# A nanobody against a NIPSNAP domain-containing protein

The target was a NIPSNAP domain-containing protein from the Nitrospinae/Tectomicrobia group.

Target sequence: MLYSLRTHHVAPGKMDDFHKLRREALPFFEKHGIRVVGYWKTEIGPSPCVVSLTAFQDWAHYEKAQGSLVADPEFKKLMGRFQGLSLRTETVILRPTDYSPLQ

Starting nanobody, numbered sequentially along the chain: QVQLQESGGGLVQAGGSLRLSCAASGRTDSIDLMGWYRQAPGKERELVATITSYGDPYYADSVRGRFTIARDNAKNTVYLQMNSLNPEDTAVYYCNAMRILDDTPGFKHYWGQGTQVTVSS

The two are predicted to dock like this:
Amino acid sequence: MLYSLRTHHVAPGKMDDFHKLRREALPFFEKHGIRVVGYWKTEIGPSPCVVSLTAFQDWAHYEKAQGSLVADPEFKKLMGRFQGLSLRTETVILRPTDYSPLQ
Amino acid sequence: QVQLQESGGGLVQAGGSLRLSCAASGRTDSIDLMGWYRQAPGKERELVATITSYGDPYYADSVRGRFTIARDNAKNTVYLQMNSLNPEDTAVYYCNAMRILDDTPGFKHYWGQGTQVTVSS
């Protein structure tokens, strides 16, 4: 399995709007065959973040599914409404170690 | 922005070996992943192998144990050593480079022109 970990640094005062938009995005992941492992928010940490983890079978699946997601015109419209809600987002692509419970 | 040049394809008998090379030029400092895809006539392009900038390889099940991918970061070049070739490996092999995006979901990818590999029985 291949995992995409995205950390959204939410702009001051925008957390409720951010959560609303993320809820609206959920159907698009299912539509494009992307498994959402989870969404988390910072409970204690240096800044308010929302963290997402999505799963892919391999790099071929990532290219096809993530590519089709970002090309979807309705998803593009939704992402346009995201403007100003996040200061920055960081992406890390992960593979499980052989000792990880999640493979 | 990134140019990929493949070499090393050709005709080989079943059981034989070939080594493919792909040299990247241009704005190569932002490439996160390099690799090889292949497309046989009438089939979809499929992943063969990838390697990260850290040198971590990944192989499709159909080639695992037979093919080896390696990366020379100093030369911005990846190699695919293909051993124990069979006629089902016959395809055009494409070099691919990918950059994962941060603020925007998604990625950018670059493709070479392809090199033919033909395995005769």
């Amino acid at each position: 399995m291949l995992y995409s970990l995205r950390t959204h640094h939410v702009a001051p005062g925008k957390m409720d709007d951010f959560h609303k938009l993320r809820r609206e995005a959920l159907p698009f992941f299912e539509k494009h065959g992307i498994r959402v492992v989870g969404y988390w928010k910072t409970e204690i940490g240096p800044s308010p973040c929302v963290v997402s983890l999505t799963a892919f079978q391999d790099w071929a699946h990532y290219e096809k599914a993530q590519g089709s997601l970002v090309a979807d015109p309705e998803f593009k419209k939704l992402m346009g409404r995201f403007q100003g809600l996040s200061l920055r987002t960081e992406t890390v692509i992960l593979r499980p170690t052989d000792y990880s419970p999640l493979q | 922005q990134v140019q990929l040049q493949e070499s090393g394809g050709g005709l080989v008998q079943a059981g034989g070996s070939l080594r493919l090379s792909c040299a990247a030029s241009g704005r190569t400092d932002s490439i996160d992943l390099m690799g090889w895809y292949r497309q046989a006539p009438g089939k979809e392009r499929e992943l063969v192998a990838t390697i990260t900038s850290y040198g971590d390889p990944y192989y499709a099940d159909s080639v695992r144990g037979r093919f080896t991918i390696a990366r020379d970061n100093a030369k911005n070049t990846v190699y695919l050593q293909m051993n124990s070739l069979n006629p089902e490996d016959t395809a055009v092999y494409y070099c691919n480079a990918m950059r994962i995006l941060d603020d925007t979901p998604g990625f950018k990818h670059y493709w070479g022109q392809g090199t033919q590999v033909t395995v005769s029985s």

All structures and binding outcomes described here were computed, not measured.

## Around target Trp59 and Thr89

In step 1, with Leu33→Phe in place, the binder was predicted to fall far short of the parent, the best design so far. Leu33, in CDR1, had rested against target Trp59, whereas the variant could not be placed reliably on the target. The larger, rigid ring may not have fitted there. The change was discarded.

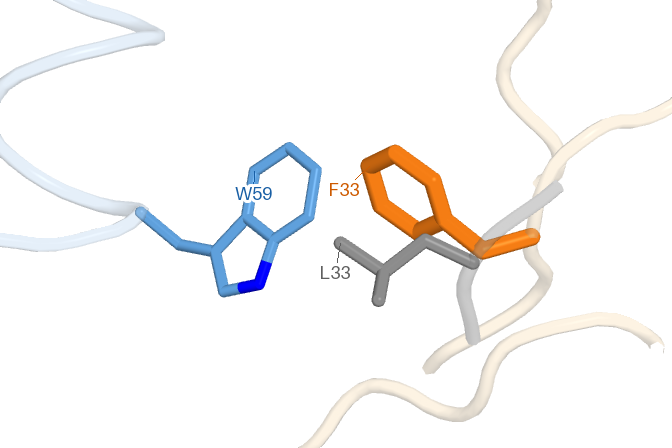
Binder change Leu33→Phe beside target Trp59, with the old side chain gray, the new one orange and the target blue. Only one of the repeated predictions is pictured each time, with dashes for its possible hydrogen bonds; some don't hold up in repeat predictions, and the text doesn't count them.

Step 2 combined Asp103→Asn and Gly106→Ile in CDR3, and predicted affinity declined. Asn103 kept the hydrogen bond to the backbone of target Thr89, and Ile106, like the glycine, only grazed the target's helices. Binder Pro105 gained contacts, but binder Leu47, Thr50 and Tyr58 lost packing on target Ala60, Trp59 and Asp58, respectively, suggesting that the nanobody had shifted. Neither change was kept.

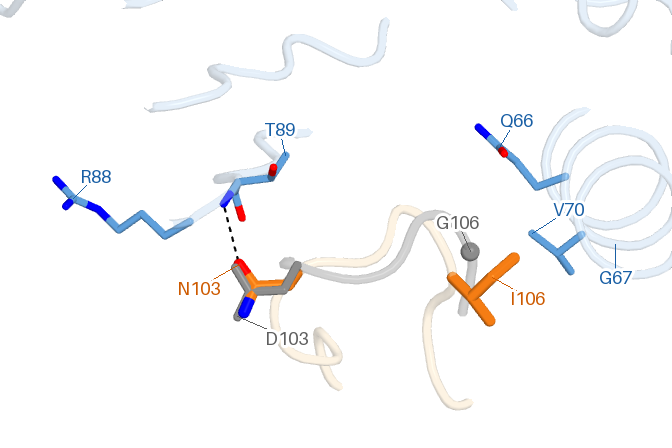
Asp103→Asn and Gly106→Ile, with target Gln66, Gly67, Val70, Arg88 and Thr89.

In step 3, the variant with Thr50→Ser and Phe107→Leu appeared in the model to bind less strongly than the parent. Thr50, in CDR2, had packed against target Trp59, which serine, a methyl group shorter, merely brushed. Phe107 had covered target Tyr62, Glu63, Gln66 and Gly67, while leucine reached only Tyr62 and Glu63. Either loss of nonpolar surface could have contributed, and the parent stood.

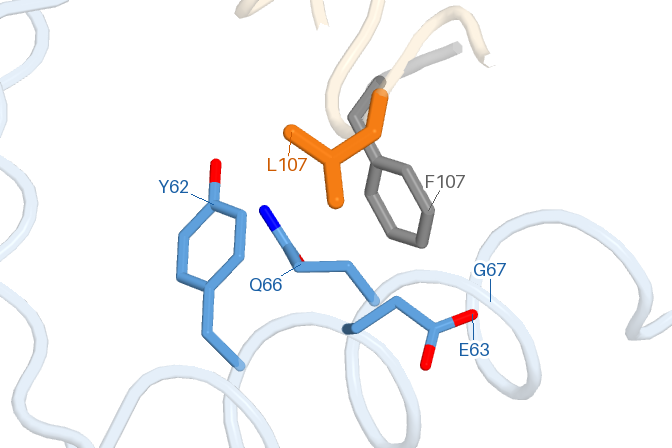
Phe107→Leu, with target Tyr62, Glu63, Gln66 and Gly67.

## CDR3 and the target's helices

The Thr104→Gln variant of step 4 was expected to bind more tightly than the parent. Both residues made only glancing contact with target Arg6, so the contacts did not explain the gain. Glutamine, which lacks threonine's β-branch, may have suited the loop's conformation better. This variant became the parent.

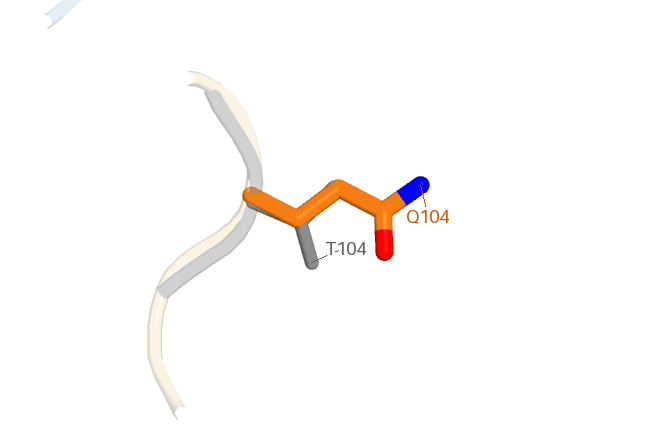
Thr104→Gln, with no target residue near enough to be drawn.

In step 5, Arg99→Glu and Pro105→Tyr were predicted to leave a much poorer binder. Position 99 had no persistent target contact with either charge. Pro105 had packed against target Val70 and Phe75; tyrosine reached Arg6, Phe29, Phe75 and Met79 and formed hydrogen bonds with Arg22 and Gln66. However, binder Tyr58 lost its hold on target Asp58, and binder Leu47 left target Ala60. The bulky ring may have gained local contacts at the expense of the overall fit. The pair was dropped.

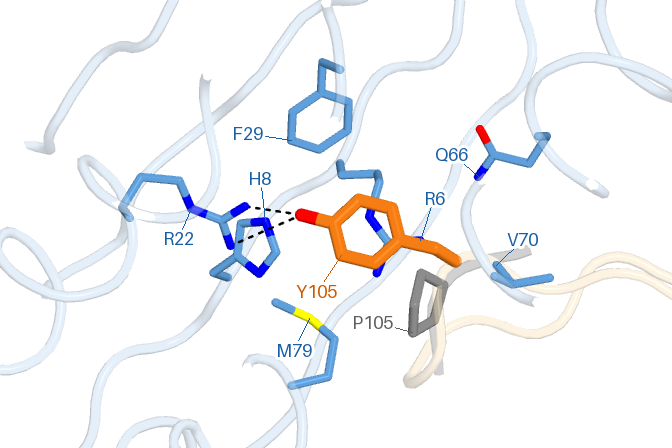
Pro105→Tyr, with target residues including Arg6, Arg22, Phe29, Gln66, Val70 and Met79.

With Leu33→Ile and Phe107→Val in step 6, the modelled binder greatly underperformed the parent. No dependable complex emerged to replace the packing of Leu33 on target Trp59 and of Phe107 along the target helix. Isoleucine has leucine's size but branches nearer the backbone, and valine is much smaller than phenylalanine, so either could have spoiled the fit. Neither was retained.

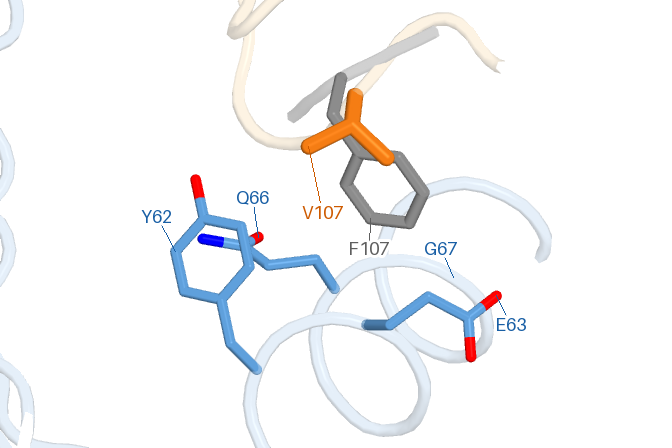
Phe107→Val, with target Tyr62, Glu63, Gln66 and Gly67.

Step 7 introduced Ile100→Thr and Gly106→Glu, and computed affinity fell steeply. Ile100 had bridged the target's helical Trp59 and Tyr62 and its strand residues Thr91 and Ile93, while Gly106 lay lightly against Tyr62, Gln66 and Val70. The variant's binding position was uncertain. A smaller, polar residue in a nonpolar site, or a charge where no side chain had been, could have been responsible. The parent was unchanged.

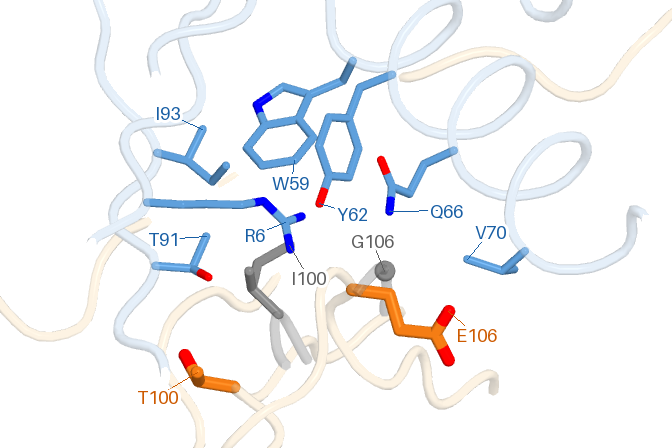
Ile100→Thr and Gly106→Glu, with target residues including Trp59, Tyr62, Gln66, Val70, Thr91 and Ile93.

In step 8, the variant with Met98→Arg and Asp103→Trp seemed, by prediction, to bind far more weakly. Met98 had packed on target Tyr62 and Glu63, and Asp103 had hydrogen-bonded to the backbone of target Thr89. Although arginine might in principle pair with Glu63, the model found no convincing complex. The changes put charge into a packing position and bulk into a small polar one, and both were discarded.

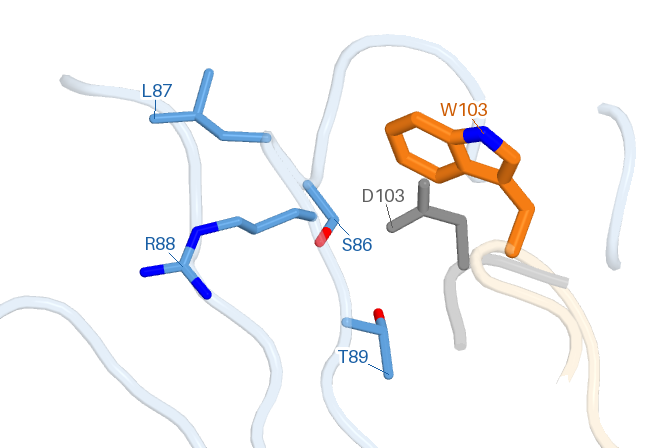
Asp103→Trp, with target Ser86, Leu87, Arg88 and Thr89.

## CDR3 and the target's strands

The step 9 variant, with Asp102→His and Lys108→Glu, was expected to hold the target more tightly than the parent. His102 preserved the hydrogen bonds from its own backbone to target Arg6 and to the backbone of target Thr91, and it packed on Thr91 instead of Glu90. Removing an acid from beside target Glu90 may have eased repulsion. Position 108 had no lasting target contact before or after, but its share of the gain could not be separated. Both changes were carried forward.

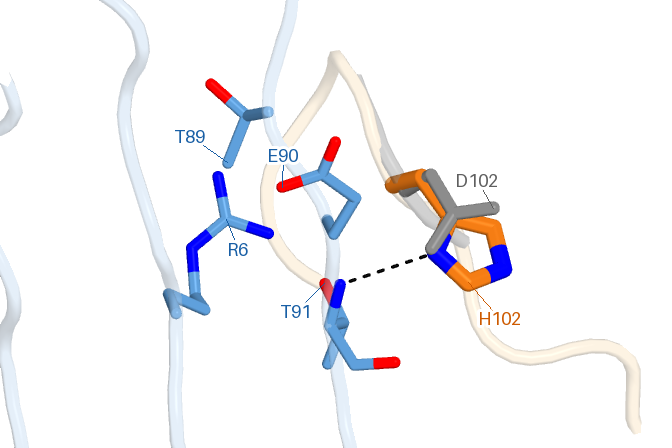
Asp102→His, with target Arg6, Thr89, Glu90 and Thr91.

In step 10, Met98→Arg and Pro105→Tyr were predicted to make the binder much poorer. In this parent, Met98 packed on target Trp59, Tyr62 and Glu63, and Pro105 on target Val70 and Met79. The variant had no well-defined placement. Each change had now appeared in separate unfavorable pairs, which cast suspicion on both without isolating either. They were dropped.

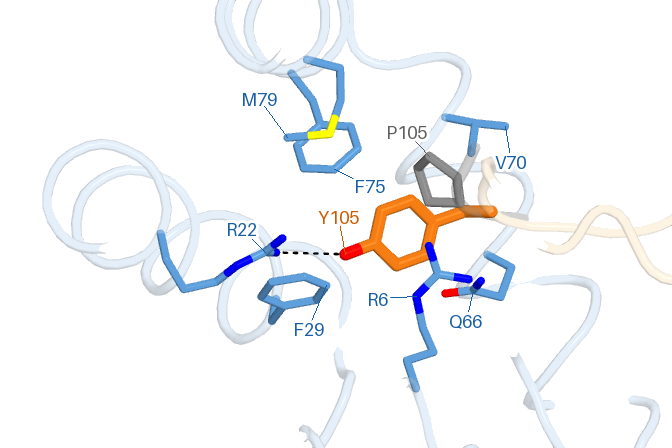
Pro105→Tyr, with target residues including Arg6, Arg22, Val70, Phe75 and Met79.

With Leu101→Pro and Phe107→Leu in step 11, the binder was computed to lag far behind the parent. The backbone of Leu101 had hydrogen-bonded to target Thr91. Proline, which has no amide hydrogen and restricts the backbone, lost that bond, and neighboring binder Ile100 lost its packing on Thr91. Leu107 again failed to reach target Gln66 and Gly67. New backbone bonds from binder His102 and Gly106 apparently did not compensate, and the parent stood.

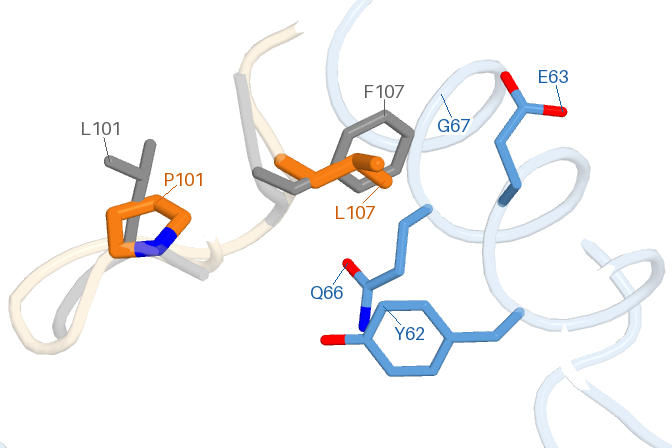
Leu101→Pro and Phe107→Leu, with target Tyr62, Glu63, Gln66 and Gly67.

Step 12 paired Leu33→Ser with Tyr58→Gln, and predicted affinity dropped sharply. Leu33 and Tyr58 had both packed against target Trp59, and the tyrosine had also packed on and hydrogen-bonded to target Asp58. The variant could not be positioned with confidence, plausibly because the smaller polar side chains gave the tryptophan little nonpolar cover. Neither change was kept.

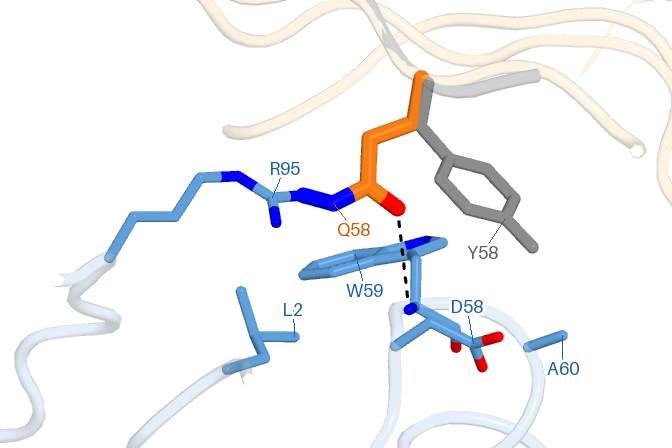
Tyr58→Gln, with target Leu2, Asp58, Trp59, Ala60 and Arg95.

In step 13, the variant with Ile100→Met and Asp103→Gly appeared in the model to bind much less strongly. It yielded no trustworthy complex. Methionine is nonpolar but may have been a poor match for the space Ile100 filled among target Trp59, Tyr62, Thr91 and Ile93. Glycine removed the side chain at the position bonded to target Thr89 and may have loosened the loop. Both were discarded.

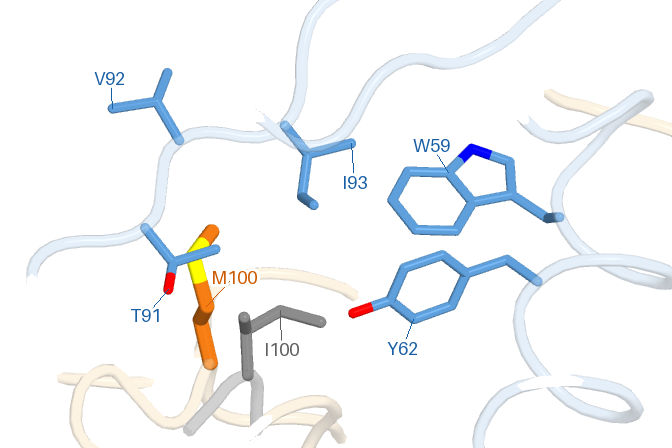
Ile100→Met, with target Trp59, Tyr62, Thr91, Val92 and Ile93.

## The CDR loops and the interface rim

The step 14 variant, with Ser30→Gly in CDR1 and Arg99→Lys in CDR3, was expected to bind more tightly than the parent. Neither position contacted the target consistently before or after, so the contacts offered no explanation. An indirect effect on loop shape was possible. Both changes entered the new parent.

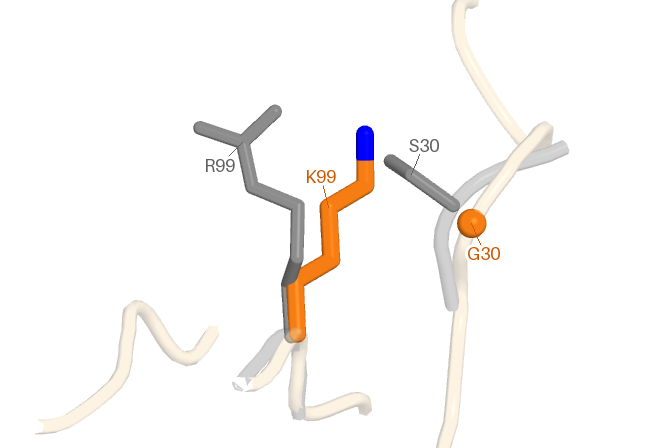
Ser30→Gly and Arg99→Lys, with no target residue near enough to be drawn.

In step 15, Leu101→Val alone was predicted to leave a far poorer binder. The backbone hydrogen bond at position 101 switched from target Thr91 to target Arg6. Binder His102 lost its own bond to Arg6, and binder Thr50 and Pro105 lost packing on target Trp59 and Val70, respectively. Valine, like proline earlier, restricts the backbone and may have displaced the loop along the strand. Leucine was retained.

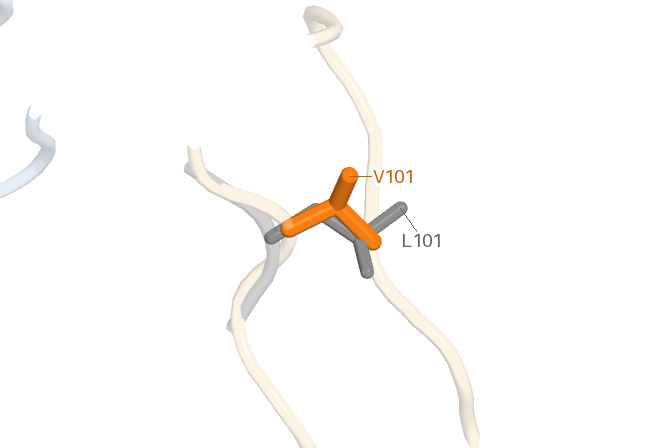
Leu101→Val, with no target residue near enough to be drawn.

With Met98→Leu and His102→Asn in step 16, the modelled binder fell well below the parent. Met98 had packed on target Glu63, whereas leucine only skimmed target Trp59. Asn102 kept histidine's hydrogen bonds but packed on target Glu90 instead of Thr91, as aspartate had. Binder Tyr37 and His109 gained hydrogen bonds to Glu63, but binder Leu47 and Tyr58 came away from Trp59. Lost packing may have outweighed the new bonds, and the pair was dropped.

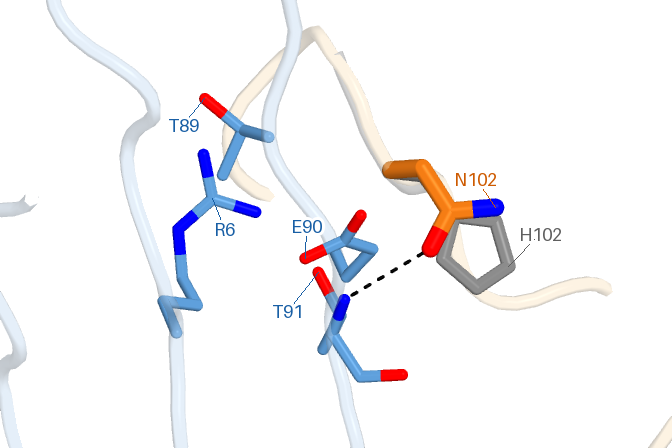
His102→Asn, with target Arg6, Thr89, Glu90 and Thr91.

Step 17 combined Tyr58→Glu and Asp103→Leu, and computed affinity declined heavily. Glu58 still packed on target Asp58 and Trp59, and it gained a salt bridge to target Arg95 and a bond to the Trp59 backbone. However, it replaced tyrosine's hydrogen bond to Asp58 with a close approach of like charges. Leu103 lost the bond to target Thr89, its backbone bonding to target Arg6 instead. The repulsion or the lost anchor could have been responsible, and neither change was kept.

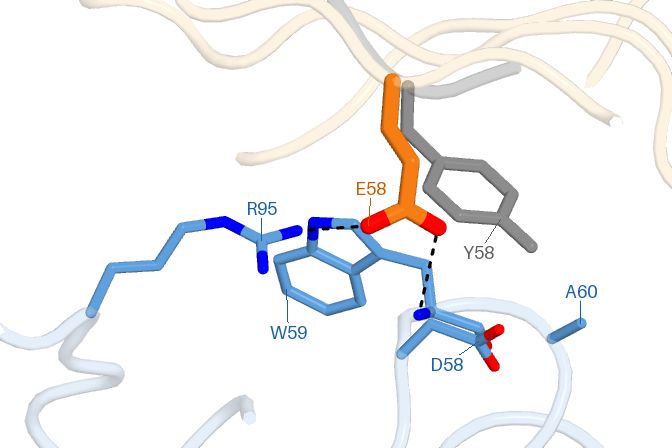
Tyr58→Glu, with target Asp58, Trp59, Ala60 and Arg95.

## What the target asked of a binder

The best design was the step 14 variant, carrying Ser30→Gly, Arg99→Lys, Asp102→His, Thr104→Gln and Lys108→Glu. It had a confidently modelled interface and was predicted to bind far better than the starting nanobody.

Final sequence: QVQLQESGGGLVQAGGSLRLSCAASGRTDGIDLMGWYRQAPGKERELVATITSYGDPYYADSVRGRFTIARDNAKNTVYLQMNSLNPEDTAVYYCNAMKILHDQPGFEHYWGQGTQVTVSS

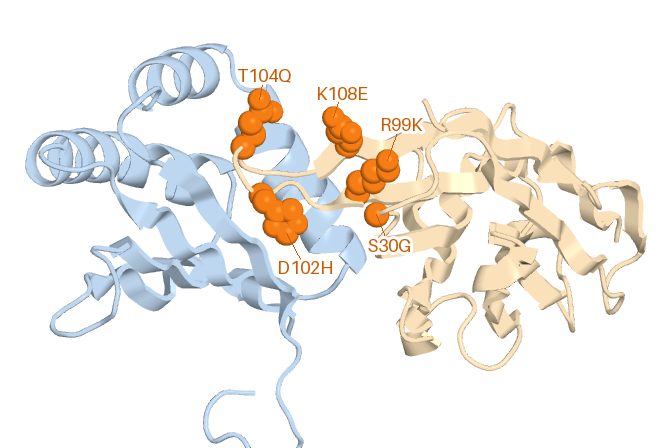
The final complex, with the target pale blue, the binder pale orange and side chains that differ from the start as orange spheres.

The predictions favored close, largely nonpolar packing around target Trp59, supplied by binder Leu33, Leu47, Thr50, Tyr58 and Ile100, with the tyrosine also hydrogen-bonding to target Asp58. Along the target's helices, they favored binder Met98 and Tyr37 against Glu63, the broad ring of Phe107 across Tyr62 to Gly67, and compact Pro105 against Val70, Phe75 and Met79.

At the target's strands, they favored a CDR3 shaped for hydrogen bonding: binder Leu101 and His102 to Thr91, Asp103 to the Thr89 backbone, and the backbones of His102 and Gln104 to Arg6. Gains came from changes at lightly engaged or noncontacting positions and at 102, with the main packing residues left intact.

The clearest changes to avoid, each tested alone, were phenylalanine at binder position 33 and valine at 101. Paired changes argued less directly against shrinking 107, enlarging 105 or 106, replacing Met98, Ile100 or Asp103, and placing an acid beside target Asp58. Overall, the predictions favored preserving the Trp59 packing and the strand hydrogen bonds together over gaining new contacts at the expense of either.